# Reshaping a minibinder against profilin

## The starting design

Our starting point was a minibinder of 65 residues, resting its first two helices against a mostly helical patch of profilin from Pseudomonas veronii. Every structure and binding change here was computed by a prediction model, not measured.

The target: METWQDYVEHLTSFGKVTQAAIVGLDGTIWAQSPELNISSDEISQILAGFKDDSILLAAGIHINGVKYMYRRPYENQIQFKYQETGVHIAKTTTCIIIGTYIAGMEPIHTQVEISRTQELLLEAGY

The starting binder: MLEELIELIELLVAGSEPGKDEKAFERAARILFRVFRQNQPDLPEEEFEELKKQALELMKRRWFQ

Modelled complex:
């Protein structure tokens, strides 16, 4: 992988992740799928949730205005769902990796692909 | 249970690069067991350990052939 955009495009190239983003822990978008259209306020809520998930349990999160309901975090990851769609988010030491899926995709396959990128970034020092 | 694990193994093997090596295998194994445990949180530890042994054997056959 040569660029952050290459990581995002790779994530969405196997039919297991619909749209993706990589966002620094300071809230700076390093790369994103064109249609994801995540806002700075939405990013801030996600980052706050890795510190204190009680807010996420009460209110969920929004991505491009769509509300997703929180599921429990596990080892630097959090998951959200809305009907047959959802979002899986993994955290490294420097960033978060956001991946969406839609109806017809298996959520556990999305989780595997996001976890693969998480591991590769951690190994590369991110 | 085992069928679900086999499906994840196939996904991880299919996503591997040519020239599979032991570091990439260990990474794939970590992902497999973390993801599986997250999705089966109530599985007793003894059963999980047995499934892990079976899964590693299947992964090794698929990975290093």
């Amino acid at each position: 992988m040569e660029t952050w955009q290459d990581y995002v495009e790779h994530l969405t190239s196997f039919g297991k992740v619909t749209q993706a983003a990589i966002v620094g822990l300071d809230g700076t978008i390093w790369a994103q799928s064109p249609e994801l259209n995540i806002s700075s306020d939405e990013i801030s809520q996600i980052l706050a949730g890795f510190k204190d998930d009680s807010i996420l349990l009460a209110a969920g999160i929004h991505i491009n205005g769509v509300k997703y309901m929180y599921r429990r975090p596990y080892e630097n990851q959090i998951q959200f769902k809305y009907q047959e769609t959802g979002v899986h988010i993994a955290k490294t030491t420097t960033c978060i990796i956001i991946g969406t899926y839609i109806a017809g995709m298996e959520p556990i396959h999305t989780q595997v692909e996001i976890s693969r990128t998480q591991e590769l970034l951690l190994e590369a020092g991110y | 249970m085992l069928e679900e694990l086999i499906e994840l193994i196939e996904l991880l093997v299919a996503g591997s690069e040519p020239g599979k090596d032991e570091k990439a295998f260990e990474r794939a194994a970590r992902i497999l067991f973390r993801v599986f445990r997250q999705n089966q949180p109530d599985l007793p530890e003894e059963e999980f350990e047995e499934l892990k042994k079976q899964a590693l054997e299947l992964m090794k056959r698929r990975w290093f052939q």

From helix 1, the binder's Leu8 lay against target Ile108, its Leu11 against target His109 and Val112, and its Leu12 against target Val112. From helix 2, the binder's Ile31 rested on target Ser115, Arg116 and Glu119, while its Val35 met target Ile108, Gln111 and Val112.

Polar residues flanked this hydrophobic center. On one side, the binder's Arg27, Arg30 and Arg34 formed salt bridges with an acidic patch, target Glu119 and Glu123. On the other, the binder's Gln38 and Asn39 hydrogen-bonded to target Gln111. Each step introduced a mutation into the best design so far, which we will call the incumbent.

## Step 1: Ile31Val

Following Ile31Val, predicted affinity for the target increased over the starting design, and this variant became the incumbent. Valine kept isoleucine's branched, hydrophobic character with one carbon fewer, and it still reached from helix 2 to target Ser115, Arg116 and Glu119. The gains appeared on helix 1, where binder Glu7 formed a hydrogen bond to target His109 and binder Leu12 met target Arg116. The smaller side chain may have let the neighboring helix settle closer.

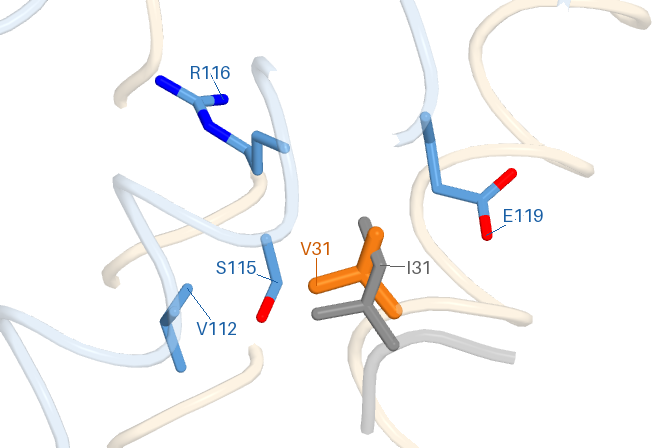
Ile31Val, with the old side chain in gray, the new one in orange, and target Val112, Ser115, Arg116 and Glu119 in blue. In every panel, a dashed line is a polar contact in that particular model; the text follows the consensus of the predictions, so the two can differ.

## Step 2: Ala14Pro

Carrying Ala14Pro, the binder was predicted to engage the target less readily, so alanine stayed. Neither residue made lasting contact with profilin, but binder Leu12 came away from target Arg116. Proline lacks the backbone hydrogen that a helix uses for hydrogen bonding, so it plausibly disturbed this stretch of helix 1.

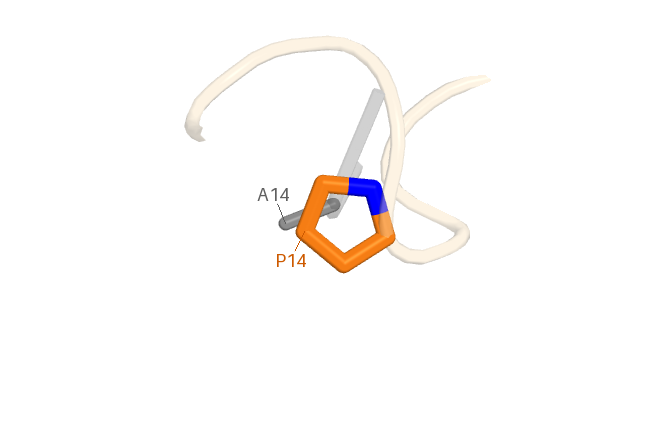
Ala14Pro, with no target residue near enough to be drawn.

## Step 3: Pro44Ser

The modelled interaction with the target was essentially unaffected by Pro44Ser, and the incumbent stood. This binder position lay in a loop, where neither proline nor the more flexible serine held on to profilin. Apparently the interface did not depend on rigidity there.

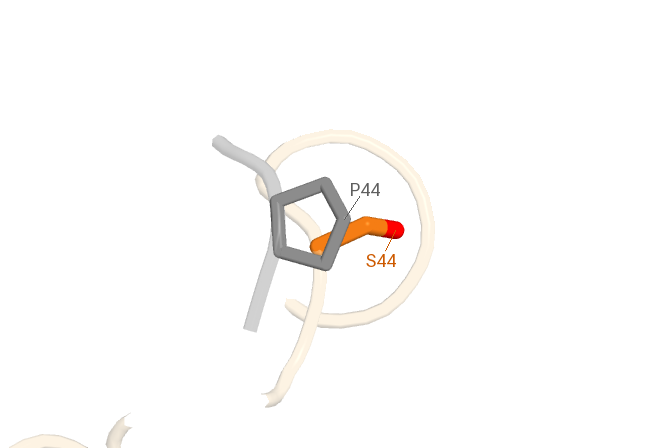
Pro44Ser, with no target residue within drawing distance.

## Step 4: Leu11Met

One would expect the Leu11Met variant to bind about as tightly as the incumbent, and it was not carried forward. On helix 1, leucine touched target Lys16, His109 and Val112. The longer, more flexible methionine preserved all of these and also reached target Glu113. Either hydrophobic side chain seemed adequate, and the extra reach brought no evident benefit.

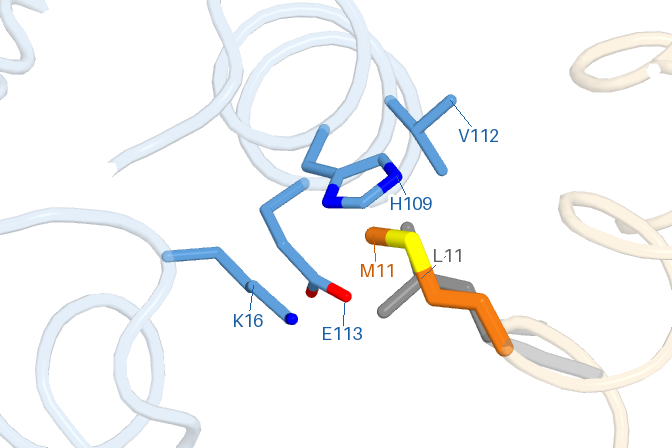
Leu11Met among target Lys16, His109, Val112 and Glu113.

## Step 5: Asn39Gln

In predicted binding, Asn39Gln made the design inferior to the incumbent, and it was dropped. Both amides lay against target Ile108 and hydrogen-bonded to target Gln111 from the end of helix 2. On helix 1, however, binder Glu7 lost its hydrogen bond to target His109, and binder Leu11 and Leu12 parted from target Lys16 and Arg116, respectively. Fitting a longer side chain to the same partners may have shifted the whole binder.

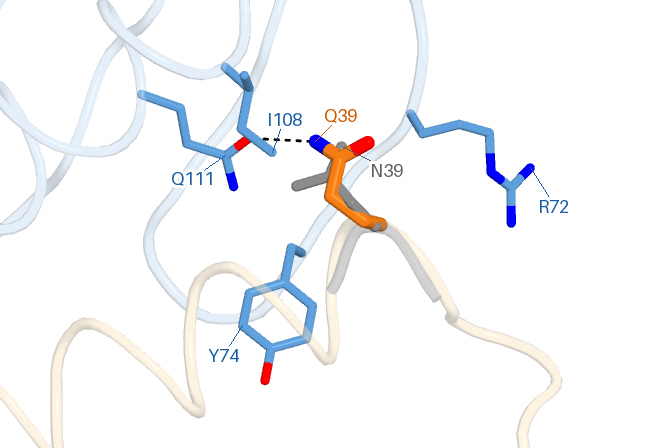
Asn39Gln beside target Arg72, Tyr74, Ile108 and Gln111.

## Step 6: Glu4Arg

Computed affinity was maintained after Glu4Arg, which left the incumbent in place. Early in helix 1, glutamate had only grazed target Ile108. Arginine reversed the charge and formed a salt bridge with target Glu106, while binder Val31 picked up target Val112. Salt bridges at an interface's rim compete with water, which may be why this one added so little.

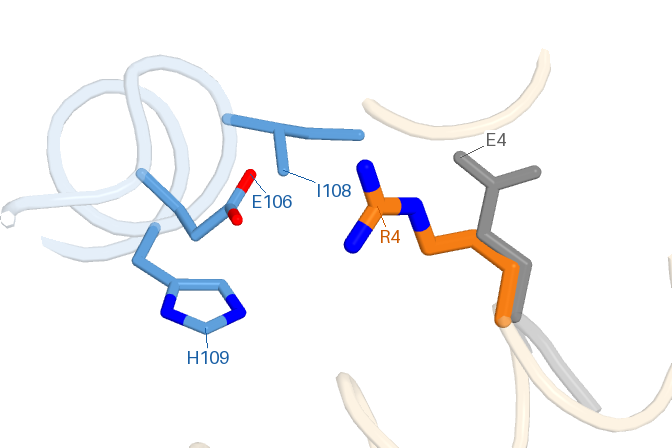
Glu4Arg near target Glu106, Ile108 and His109.

## Step 7: Glu7Met

With Glu7Met, the design bound less readily in the prediction, so glutamate remained. This helix 1 residue had touched target His109 and hydrogen-bonded to it; the nonpolar methionine leaned on target Ile108 instead. Binder Gln38 gained a hydrogen bond to target Gln77, but binder Leu11, Leu12 and Asn39 lost their respective contacts with target Lys16, Val112 and Ile108. A hydrophobic side chain drawn toward Ile108 may have unsettled the surrounding fit.

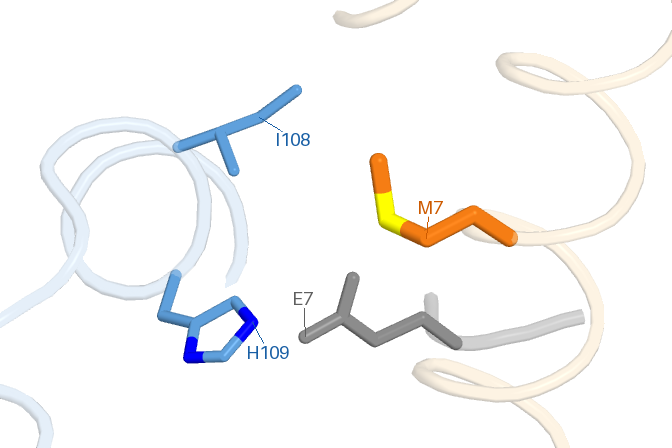
Glu7Met alongside target Ile108 and His109.

## Step 8: Val31His

The predicted interaction suffered badly with Val31His, and valine was retained. Valine had nestled against target Ser115, Arg116 and Glu119, whereas the histidine variant could not be placed reliably, leaving no trustworthy contacts to compare. A bulky polar ring probably did not fit this part of helix 2, in keeping with the earlier preference for valine over isoleucine.

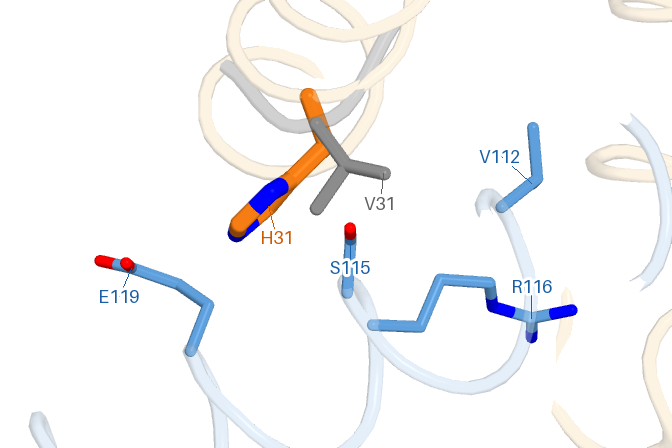
Val31His with target Val112, Ser115, Arg116 and Glu119.

## Step 9: Val35Phe

The Val35Phe variant was expected to bind far more weakly than the incumbent and was discarded. At this central helix 2 position, phenylalanine kept valine's contacts with target Ile108 and Gln111 but lost target Val112. Binder Leu11 gained a backbone hydrogen bond to target Arg116, yet binder Leu8, Leu11 and Leu12 separated from target Ile108, Lys16 and Val112, respectively. The large ring likely acted as a wedge, displacing helix 1.

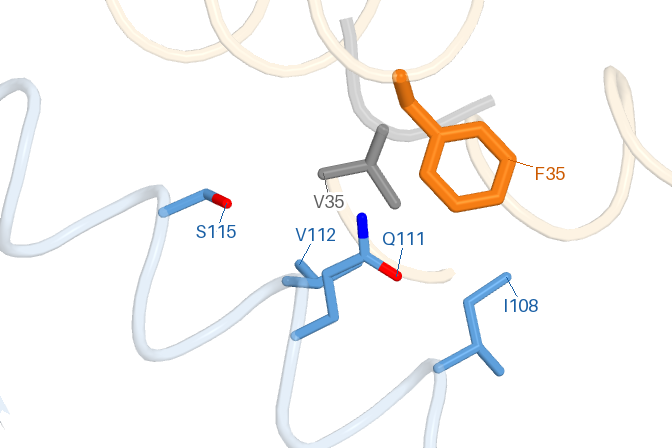
Val35Phe facing target Ile108, Gln111, Val112 and Ser115.

## Step 10: Leu8Ile

As a partner for profilin, the Leu8Ile variant was computed to be inferior to the incumbent, so leucine stayed. Both isomers reached target Ile108 from helix 1, but with isoleucine, binder Leu11 lost target Lys16 and binder Asn39 lost target Ile108. Isoleucine branches closer to the backbone, which suggested that shape mattered here even at equal size.

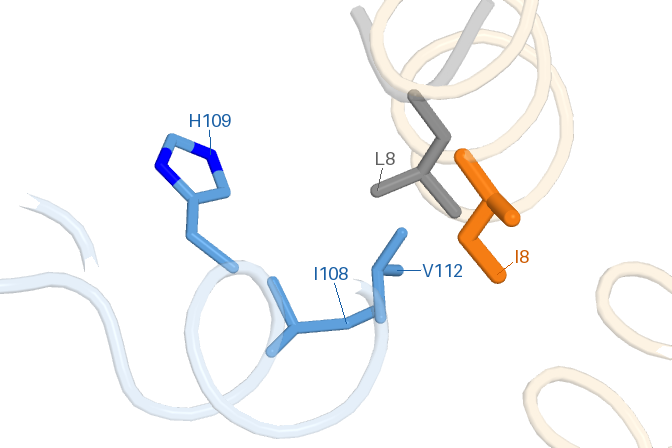
Leu8Ile next to target Ile108, His109 and Val112.

## Step 11: Leu32Ser

Predicted affinity rose following Leu32Ser, and the new incumbent carried it together with Ile31Val. The leucine on helix 2 had made no persistent target contact, and serine only brushed target Val112.

Around it, though, the interface rearranged. Binder Leu12 gained target Glu113, and binder Ala14 met target Phe14. Meanwhile, binder Glu7 gave up its hydrogen bond to target His109, binder Leu11 left target Val112, and binder Arg27 stopped packing against target Glu123, although their salt bridge survived. Removing bulk may have allowed the binder's helices to adjust, seating the later part of helix 1 more snugly.

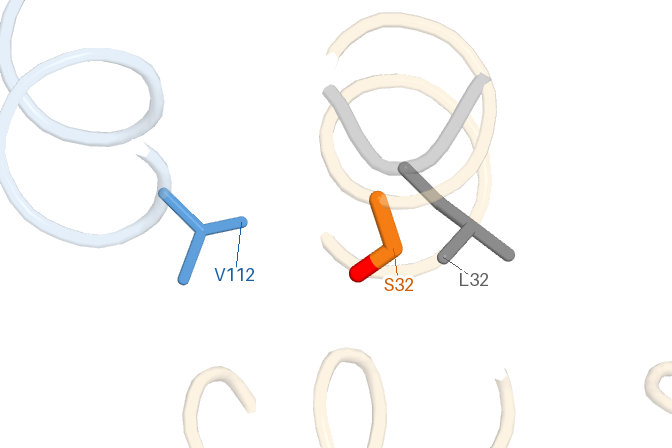
Leu32Ser near target Val112.

## Step 12: Glu7Asp

Bearing Glu7Asp, the binder was modelled as binding much as before, and the mutation was not kept. By now glutamate only skimmed target His109, and the shorter aspartate had no regular target partner. Binder Ala14 also slipped off target Phe14. With the hydrogen bond already gone, shortening this helix 1 acid apparently cost little.

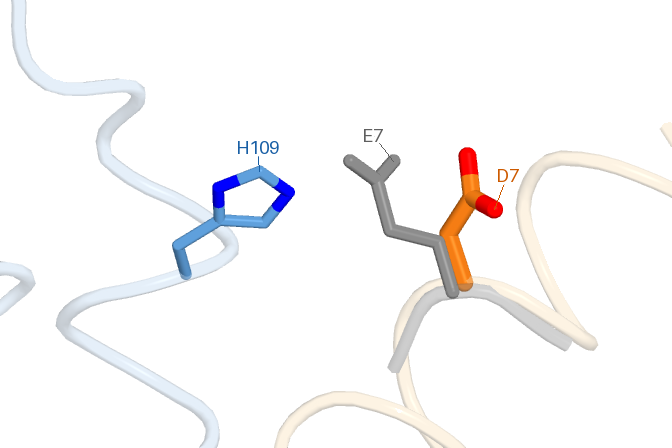
Glu7Asp with target His109.

## Step 13: Phe36Tyr

The computed interaction was practically unchanged by Phe36Tyr, so the incumbent held. Neither aromatic residue at this helix 2 position consistently touched profilin, and tyrosine's added hydroxyl found no partner there.

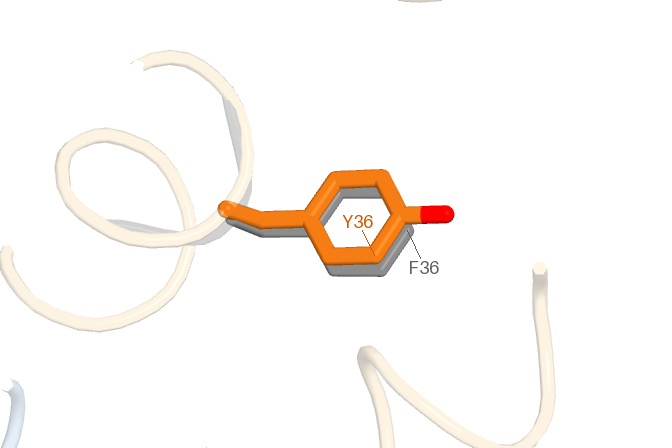
Phe36Tyr, with no target residue close enough to appear.

## Step 14: Gln40Phe

One would expect roughly the incumbent's binding strength from Gln40Phe, which was left behind. Glutamine, in the loop after helix 2, had no stable target contact, and phenylalanine merely grazed target Ile108. Binder Ala14 again lost target Phe14. The ring probably buried too little surface to matter.

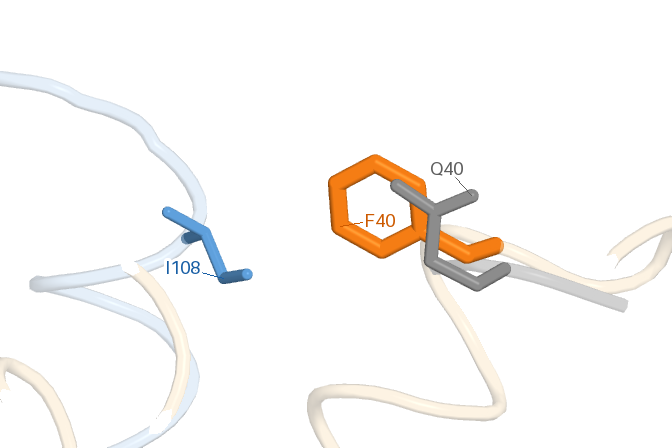
Gln40Phe near target Ile108.

## Step 15: Glu7Trp

For predicted binding, Glu7Trp made the design far inferior to the incumbent, and it was rejected. Where glutamate had hardly reached target His109, tryptophan pressed against both that residue and target Ile108. These contacts alone did not explain so large a loss. Together with methionine and aspartate, however, the result suggested that this helix 1 position suited an acidic side chain better than a large hydrophobic one.

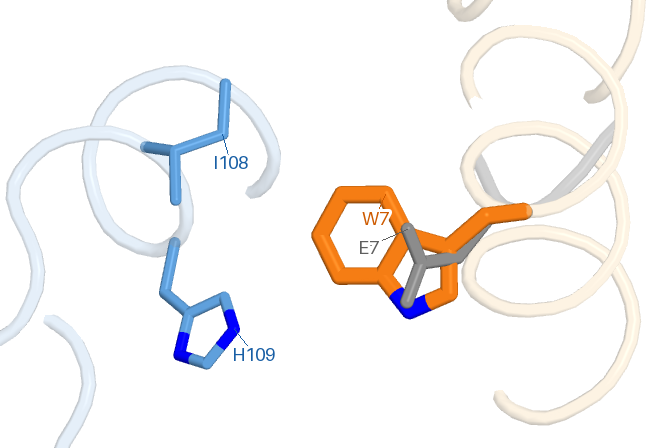
Glu7Trp with target Ile108 and His109, the old binder laid onto the new pose.

## Step 16: Ser32Met

Modelled affinity fell sharply after Ser32Met, so serine stayed. Methionine lost serine's light touch on target Val112, and much of the earlier rearrangement reversed. Binder Leu11 returned to target Val112 and binder Arg27 packed against target Glu123 again, while binder Leu12 lost its packing against target Glu113 and Arg116, and binder Ala14 left target Phe14. Both leucine and methionine had now fared worse than serine, pointing to a need for small size, or perhaps polarity, at this helix 2 position.

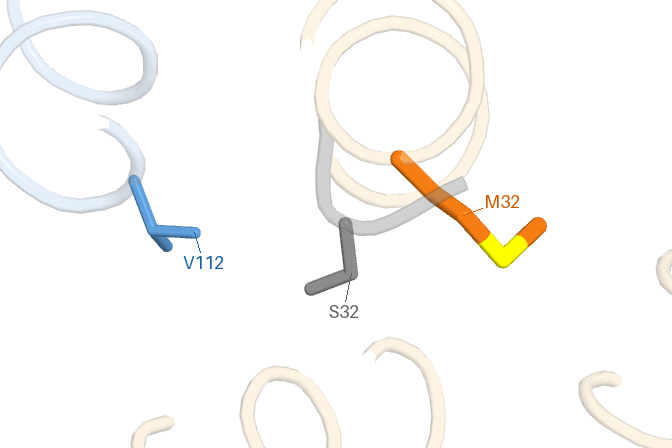
Ser32Met with target Val112.

## Step 17: Gln40Tyr

With Gln40Tyr, the design was predicted to bind about as readily as before, and the incumbent remained. Neither side chain settled against profilin. As with phenylalanine, this loop position seemed to tolerate an aromatic ring without profiting from it.

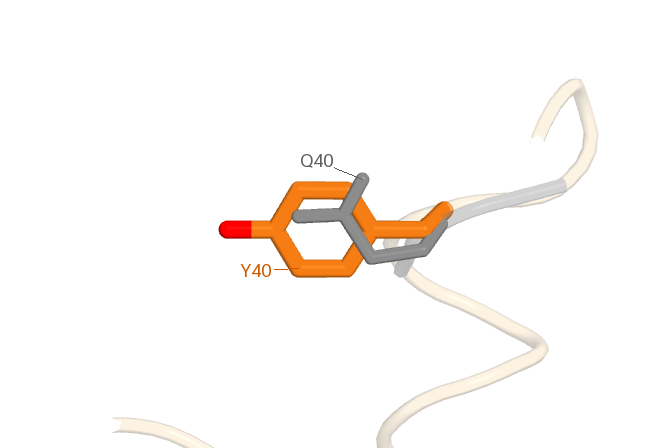
Gln40Tyr, with no target residue near enough to show.

## Step 18: Leu12Val

The predicted interaction suffered greatly with Leu12Val, and leucine was kept. Valine preserved the contact with target Val112 and the backbone hydrogen bond to target Arg116, but no longer lay against target Glu113 or Arg116. Binder Leu11, Ala14 and Asn39 also lost target Lys16, Phe14 and Ile108, respectively. New packing of binder Arg27 against target Glu123 and binder Arg37 against target Tyr74 did not compensate. Valine was probably too short to anchor helix 1 as leucine had.

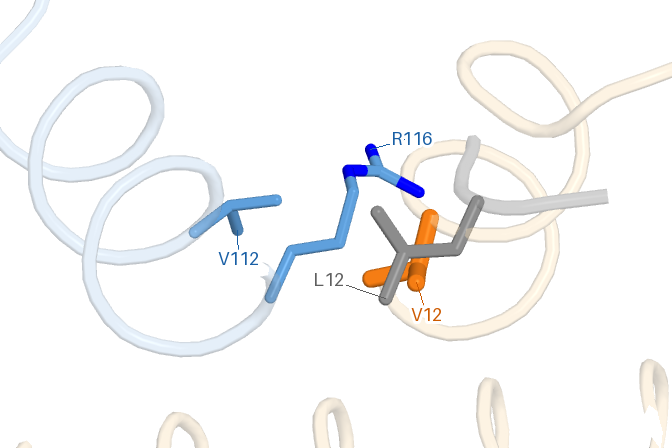
Leu12Val with target Val112 and Arg116, the old binder superimposed on the new pose.

## The resulting design: Ile31Val and Leu32Ser

The best design overall carried Ile31Val and Leu32Ser, both reductions in size on helix 2. It was predicted to bind far better than the starting design, and its interface was modelled with confidence.

Its sequence: MLEELIELIELLVAGSEPGKDEKAFERAARVSFRVFRQNQPDLPEEEFEELKKQALELMKRRWFQ

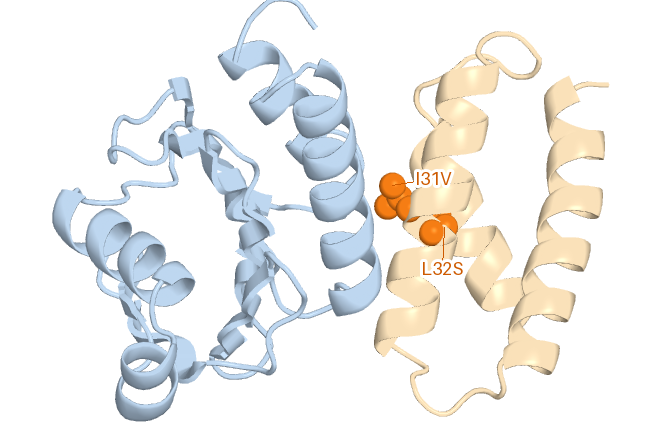
The final complex, with the target in pale blue, the binder in pale orange, and the binder's Val31 and Ser32 side chains as orange spheres.

## What this profilin wants from a binder

The predictions favored a close hydrophobic fit along the target helix from Ile108 to Glu119. On binder helix 1, that meant leucine at position 8, against target Ile108 and Val112, and especially at position 12, across target Val112, Glu113 and Arg116. Binder position 11 accepted leucine or methionine. On helix 2, it meant compact valines at 31 and 35, with a small serine at 32 that seemed to act indirectly.

The favored design also kept its polar flanks. Binder arginines at 27, 30 and 34 paired with the target's Glu119 and Glu123 patch, although no step tested them. Binder Gln38 and Asn39 hydrogen-bonded to target Gln111, with the shorter amide preferred at 39.

Within the binder, the predictions argued against bulk at 31, 32 and 35, large hydrophobic residues at 7, proline at 14, and branching next to the backbone at 8 and 12. The mutations tried at 4, 36, 40 and 44 made little difference. Above all, the predictions favored keeping the middle of helix 2 compact, apparently so that the leucines of helix 1 could settle onto the target.